The target is low molecular weight phosphotyrosine protein phosphatase from Dimorphilus gyrociliatus.

Target sequence: MKILFVCLGNICRSTMAEAVMKNICSTKNLTGWEVDSCGTSDYNIGKQPYHLTLRTLKEHGIKDFRHKARQIRSSDFTEFDHILVMDHNNLSDVKYEAPKDCPANIEMLTAYDPQKAPYIVDPYYEEDSVFEDVYQLISRCCVKFVETYSKNK

Starting minibinder sequence: SSRIKKLLTENDKEILVDAIKQFIEVIKETGDVKAASEELNEQKEKLIEEGLSEIALDFIQEQAFNLKQAWRRGEITAEEAIELARELIEFLQN

Modelled complex:
């Protein structure tokens, strides 16, 4: 199973989701699951995750997460099985870039939310406490995703 | 959101309004929202030197990117992008 998380800047939401999913895969011994993240924009390329992203992950026991921000590229649509986006702007941008007859499944990460949140807010412009709320939403979506696809082996 | 207004200084708002006016003029001259977005990105160092905060720079880059992408997708025309950019000026001034 190859999974790509996508947000606008690849420093907050998508990197948090990558780290959370990698942690779930490790805890459940899901060998052969590959996880990455990228952004729709190019203005953070090469940057590490935002410091509040890293702090929130550390507070939940996910230490030493590293990622260099990158933009989505054409090969991602054939390399990954699932492309999971954070909000409707991300969805529209990714679908616009997707090839005709795209083999990857492109969907909102919140499609897996048992509580049916409509999207994952960009916490960058919000109060610092919103990073915890985003972590909780991402985490429950990732848990449900794993339950859905690990049962279908 | 209204949260962004609390994060912007008055100097930020002044610089942003001028940058958005430039963005609009590029669209008027070229009909090309991507060209306007690229011109804005090329002025990043100048905006920083004028005292634009990091949060304000990130804000305007995101707004320009979203307008460019909507235009590329055919969801808005160049004229509609200009109108949305004018609404952003109005938002910053109120």
């Amino acid at each position: 199973m190859k999974i790509l998380f996508v947000c606008l800047g690849n420093i907050c939401r998508s990197t948090m989701a990558e780290a959370v999913m990698k942690n779930i895969c490790s805890t459940k011994n899901l060998t052969g699951w590959e996880v990455d993240s990228c952004g729709t924009s190019d203005y953070n390329i090469g940057k590490q995750p935002y410091h509040l992203t890293l702090r929130t992950l550390k507070e939940h026991g996910i230490k030493d997460f590293r990622h260099k921000a990158r933009q989505i590229r054409s090969s991602d649509f054939t390399e990954f099985d699932h492309i999971l986006v954070m909000d409707h702007n991300n969805l529209s941008d990714v679908k616009y870039e997707a090839p005709k007859d795209c083999p990857a499944n492109i969907e909102m990460l919140t499609a897996y939310d048992p509580q049916k949140a409509p999207y994952i807010v960009d916490p960058y412009y919000e109060e610092d406490s919103v990073f915890e709320d985003v972590y909780q939403l991402i985490s429950r979506c990732c848990v449900k995703f794993v339950e859905t696809y690990s049962k279908n082996k | 959101s209204s949260r962004i207004k609390k994060l912007l200084t008055e100097n930020d708002k002044e610089i942003l309004v001028d940058a958005i006016k430039q963005f609009i003029e590029v669209i008027k001259e070229t009909g090309d929202v991507k060209a306007a977005s690229e011109e804005l990105n090329e002025q990043k160092e100048k905006l920083i030197e004028e005292g634009l905060s990091e949060i304000a720079l990130d804000f305007i880059q995101e707004q320009a990117f979203n307008l460019k992408q909507a235009w590329r997708r055919g969801e808005i025309t160049a004229e509609e992008a200009i109108e949305l950019a004018r609404e952003l000026i109005e938002f910053l001034q109120n």

All structures and binding effects here are computed, and only experiments could confirm them.

## Variant 1: I60V

Is I60V favourable or unfavourable for binding?

Prediction: Neither; it looks neutral. Binder position 60, in helix 4, makes no lasting contact with the target as isoleucine or as the smaller valine. The starting design remains the reference, the best design so far.

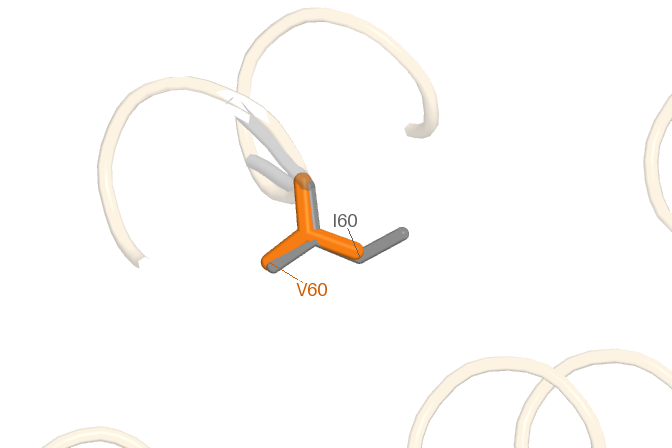
I60V, with the old side chain gray and the new one orange; target residues, blue elsewhere, are too distant to appear. Throughout, dashed lines are the polar contacts of just the one model drawn; the text goes by what most predictions agree on, which may be fewer bonds.

## Variant 2: E54I+R72W

How does E54I+R72W compare with the reference?

Prediction: It probably underperforms. In helix 4, binder R72 rests against target Y96, shares a backbone hydrogen bond with it and forms a salt bridge with target E97. Tryptophan keeps only the packing. Position 54 has no steady contact either way, so the lost polar links are the likelier cause, though neither edit is tested alone.

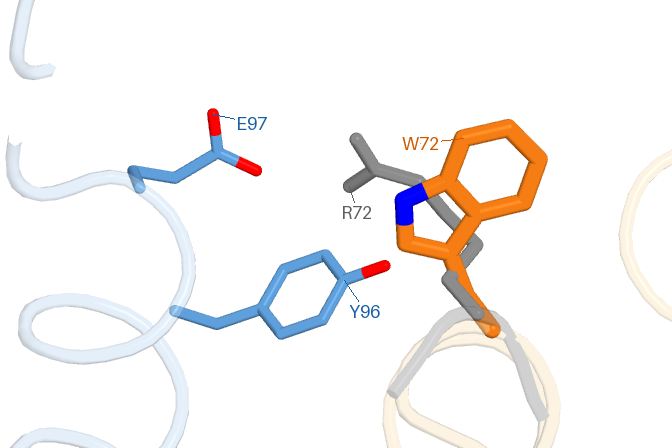
R72W beside target Y96 and E97.

## Variant 3: E62Q

How is binding affected by E62Q?

Prediction: It isn't, really. Binder E62, in helix 4, touches target L8 and hydrogen bonds to Y125, but lies near the target's negative D122. Glutamine removes that pairing of like charges, keeps both contacts and adds packing against Y125. With no gain, the repulsion may cost little, and E62 stays.

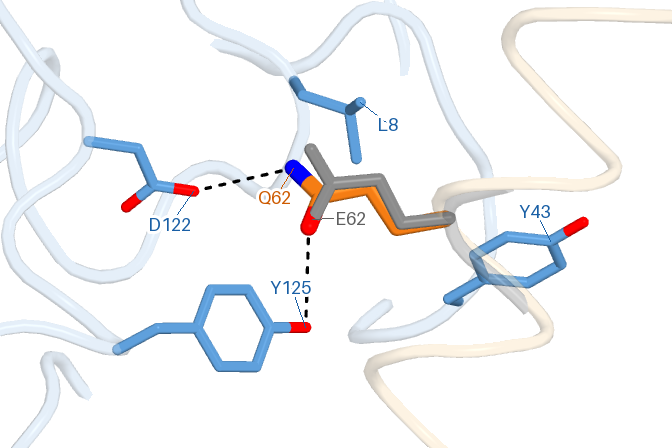
E62Q among target L8, Y43, D122 and Y125.

## Variant 4: L7S

Would L7S tighten or loosen the grip on the target?

Prediction: Neither, likely. Binder L7, in helix 1, leans on target Y125, a contact the small, polar serine gives up. Elsewhere, binder I55 leaves target Y124 while binder N41 meets target Y43. These shifts may be minor or may cancel out.

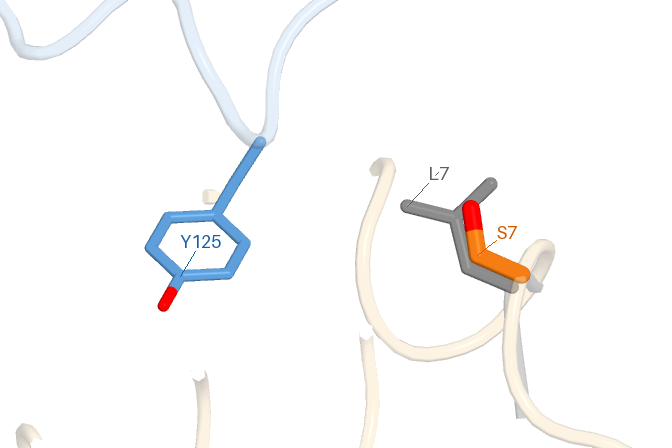
L7S near target Y125.

## Variant 5: R73T

Does R73T favour binding or work against it?

Prediction: It is strongly unfavourable. Binder R73, in helix 4, lies against target S92 and Y96 and forms a salt bridge with D93. With threonine there is no reliable modelled pose, so new contacts cannot be read. A short, uncharged side chain presumably cannot replace arginine's reach and charge.

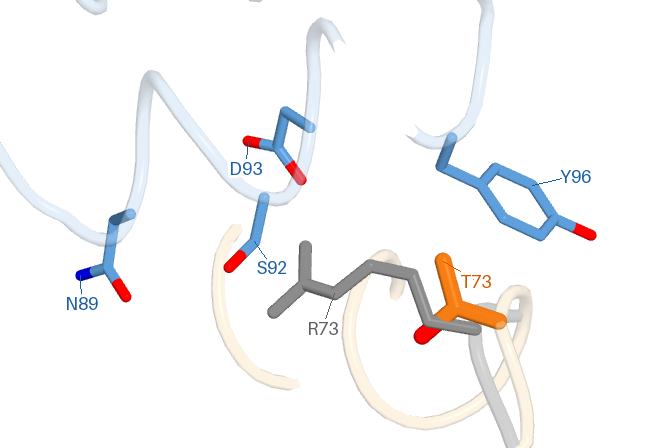
R73T, overlaid on the reference pose, with target N89, S92, D93 and Y96.

## Variant 6: L7F+E62Y

How does L7F+E62Y fare against the reference?

Prediction: It probably does worse. Binder F7 only grazes target Y125 and E126. Binder Y62 packs against target L8, Y43 and Y125, and hydrogen bonds to N44 instead of Y125. Binder K6 gains a salt bridge to target E127, while binder I55 loses target Y124. The two new rings may fit poorly around Y125, but this variant cannot separate their effects.

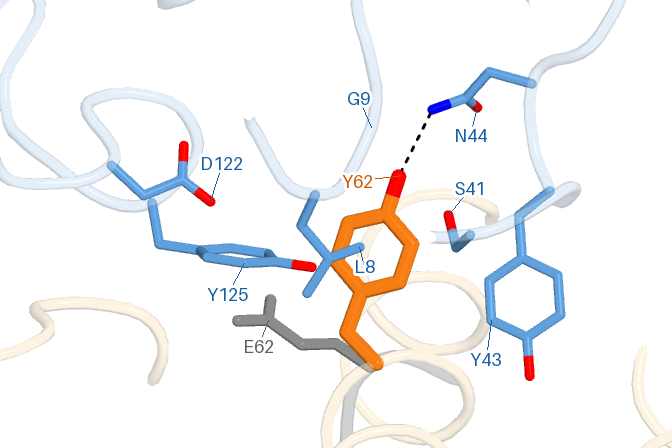
E62Y with target residues including L8, Y43, N44 and Y125.

## Variant 7: L7A

What does L7A do to binding?

Prediction: Very little. Like serine, alanine at binder position 7 loses the contact with target Y125, which suggests that leucine's packing there is dispensable.

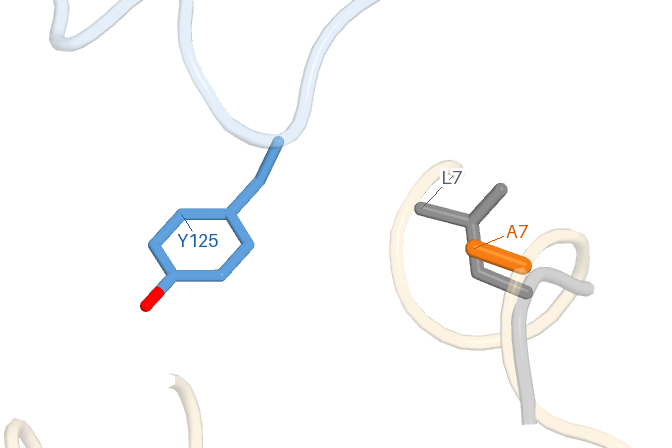
L7A near target Y125.

## Variant 8: L7F

Would L7F alone strengthen or weaken the hold?

Prediction: Probably neither, so L7 stays. The ring packs against target Y125 and E126. Binder S1 gains a hydrogen bond to target E126 and binder K6 a salt bridge to target E127, while binder I55 loses target Y124. Since L7F alone is tolerated, the setback in variant 6 probably comes from E62Y or from the combination.

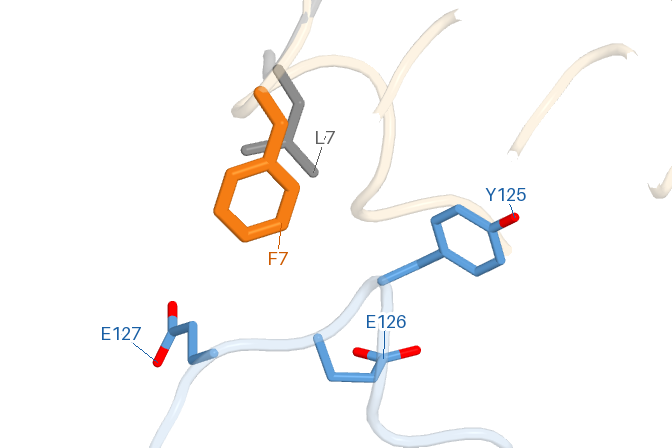
L7F beside target Y125, E126 and E127.

## Variant 9: F59M

Is F59M good or bad for binding?

Prediction: It looks neutral. Binder F59, in helix 4, meets target Y125 through packing and a backbone hydrogen bond. Flexible, nonpolar methionine preserves both, so an aromatic ring seems unnecessary.

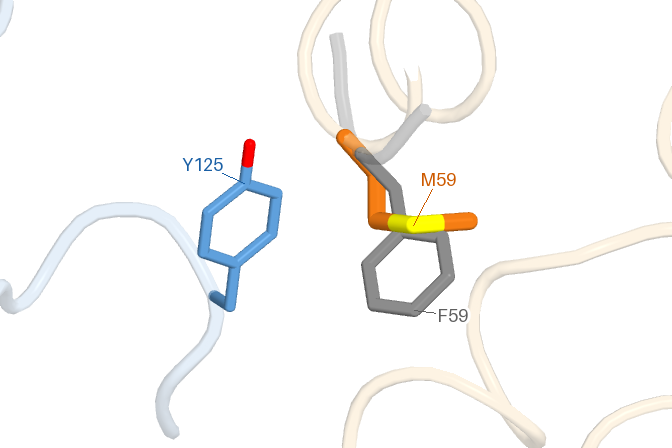
F59M against target Y125.

## Variant 10: F59V

How does F59V measure up to the reference?

Prediction: It probably matches it. Even the small, branched valine keeps both interactions with target Y125, consistent with a backbone bond that depends little on the side chain. The starting design is still the reference.

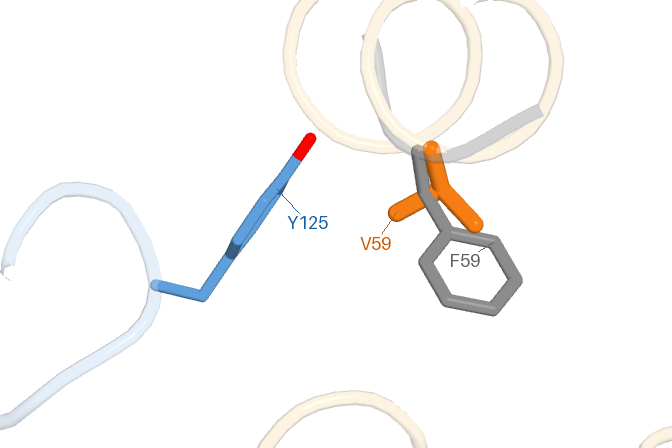
F59V against target Y125.

## Variant 11: S37E+N41K

How does binding respond to S37E+N41K?

Prediction: Positively. In the reference, neither of these helix 3 residues steadily touches the target. Now binder E37 hydrogen bonds to target Y43, while binder K41 packs against that tyrosine and forms a salt bridge with target D42. The longer side chains appear to bring this target loop within reach of helix 3. Both edits are carried forward in the new reference.

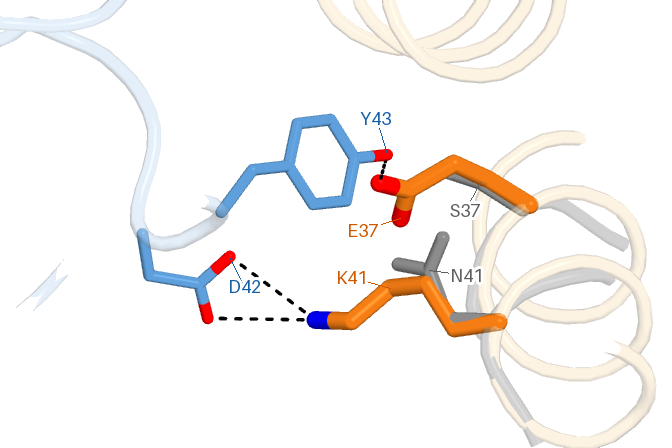
S37E+N41K facing target D42 and Y43.

## Variant 12: F59W

Would F59W tighten or loosen the grip?

Prediction: Neither, likely. Bulky tryptophan keeps the packing and backbone hydrogen bond with target Y125, as methionine and valine do. Size seems to matter little among these hydrophobic residues, and the binder retains F59.

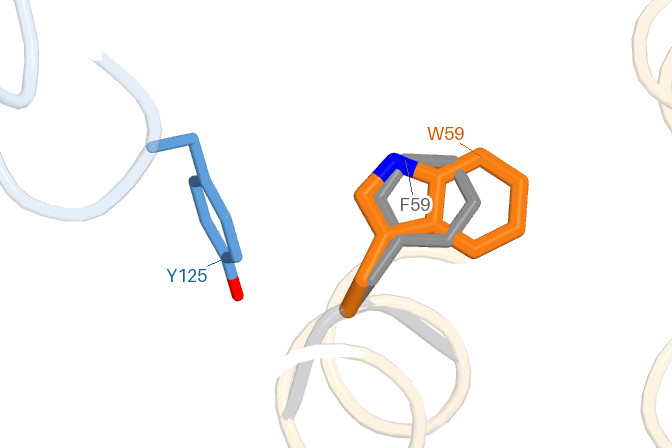
F59W against target Y125.

## Variant 13: F65V+Q69Y

Is F65V+Q69Y favourable or unfavourable?

Prediction: Unfavourable, by a large margin. In the reference's helix 4, F65 spans target L8, T40, S41 and Y43, whereas valine reaches only Y43. Binder Y69 keeps glutamine's packing against target D93 and adds a hydrogen bond to the backbone of target T40, but binder R72 loses its backbone bond with target Y96. Losing phenylalanine's broad face is a plausible cause, although the bulkier residue at 69 could also contribute.

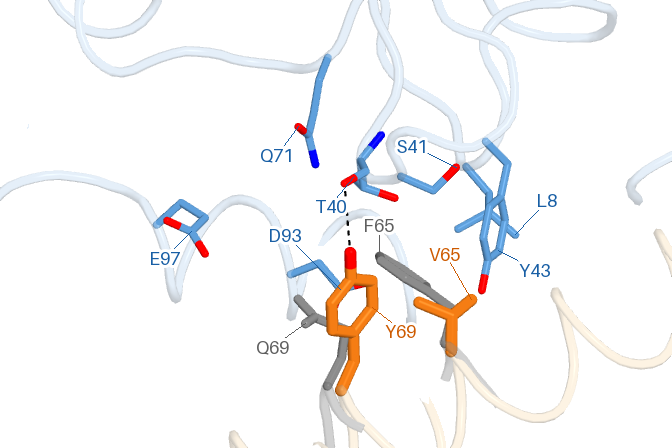
F65V+Q69Y with target residues including L8, T40, S41, Y43 and D93.

## Variant 14: K41L

Where does K41L stand relative to the reference?

Prediction: It probably falls short. Leucine still touches target Y43 but cannot form the salt bridge with target D42. This points to lysine's charge as part of the gain in variant 11, and the binder keeps K41.

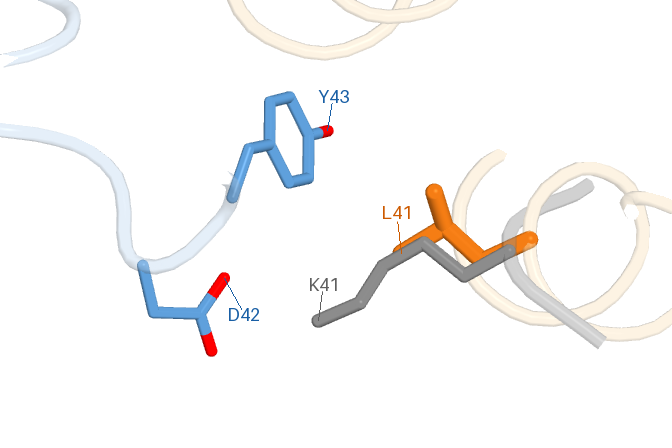
K41L beside target D42 and Y43.

## Variant 15: I82V

How is binding affected by I82V?

Prediction: Hardly at all. Binder position 82 lies in helix 5, where neither side chain has a stable contact with the target. The edit is not kept.

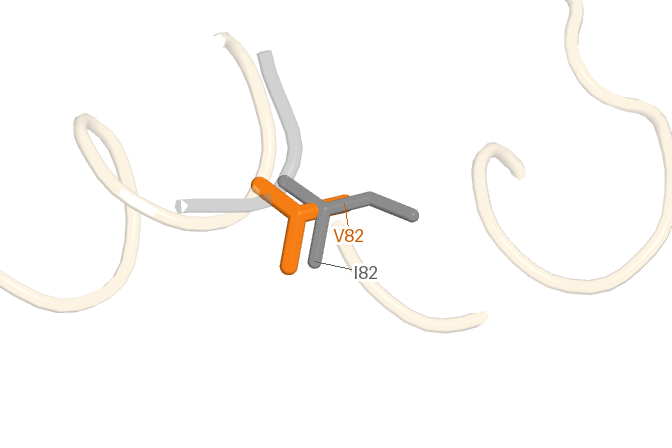
I82V, with no target residue near enough to show.

## Variant 16: E62D

Would E62D tighten or loosen the hold on the target?

Prediction: Tighten it. Binder D62 keeps the contact with target L8 and the hydrogen bond to Y125, adds packing against Y125, and remains near the like charge of target D122. Glutamine adds the same packing without benefit, so the contacts do not fully explain the gain; the shorter side chain may simply fit better. E62D is carried forward.

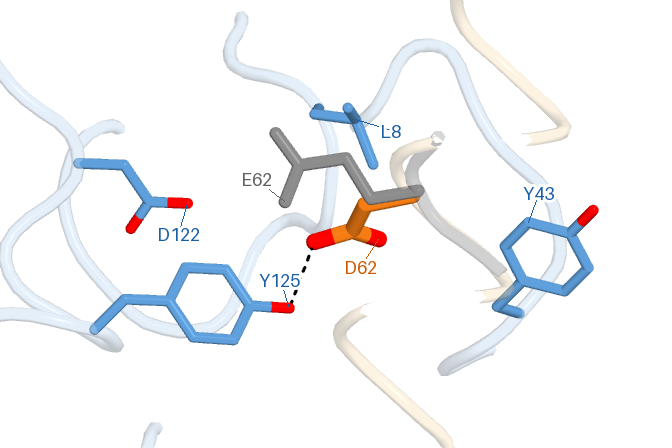
E62D among target L8, Y43, D122 and Y125.

## What the target wants

The best design overall carries S37E+N41K+E62D. It is predicted to bind far better than the start, with a confidently modelled interface.

Final sequence: SSRIKKLLTENDKEILVDAIKQFIEVIKETGDVKAAEEELKEQKEKLIEEGLSEIALDFIQDQAFNLKQAWRRGEITAEEAIELARELIEFLQN

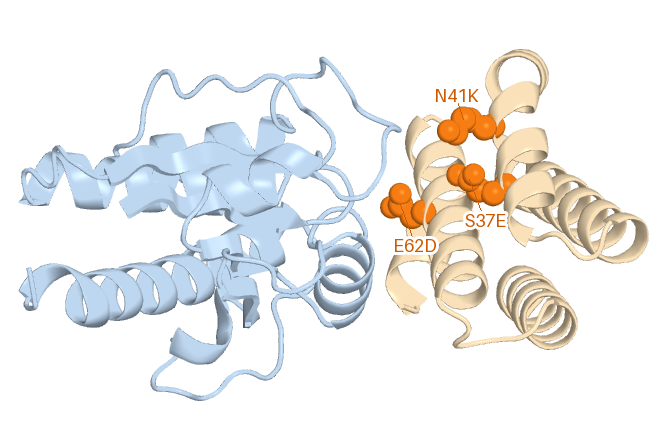
The final complex, with the target pale blue, the binder pale orange and the side chains changed by S37E+N41K+E62D as orange spheres.

The predictions favour an interface carried by binder helix 4. At one end, I55, D58 and F59 engage the target's Y124 and Y125 loop, with a short aspartate preferred at 62. In the middle, they favour keeping aromatic F65 together with polar Q69. At the other end, the long, positive R72 and R73 pair with target E97 and D93 while resting against Y96. From helix 3, they favour a hydrogen-bonding glutamate at 37 for target Y43 and a positive lysine at 41 for target D42.

Binder position 7 tolerates small or large side chains, and 59 accepts varied hydrophobic ones, without predicted gain. The changes to avoid are those that give up the salt bridges at binder positions 41, 72 or 73, the pair F65V+Q69Y, and probably a bulky ring at 62.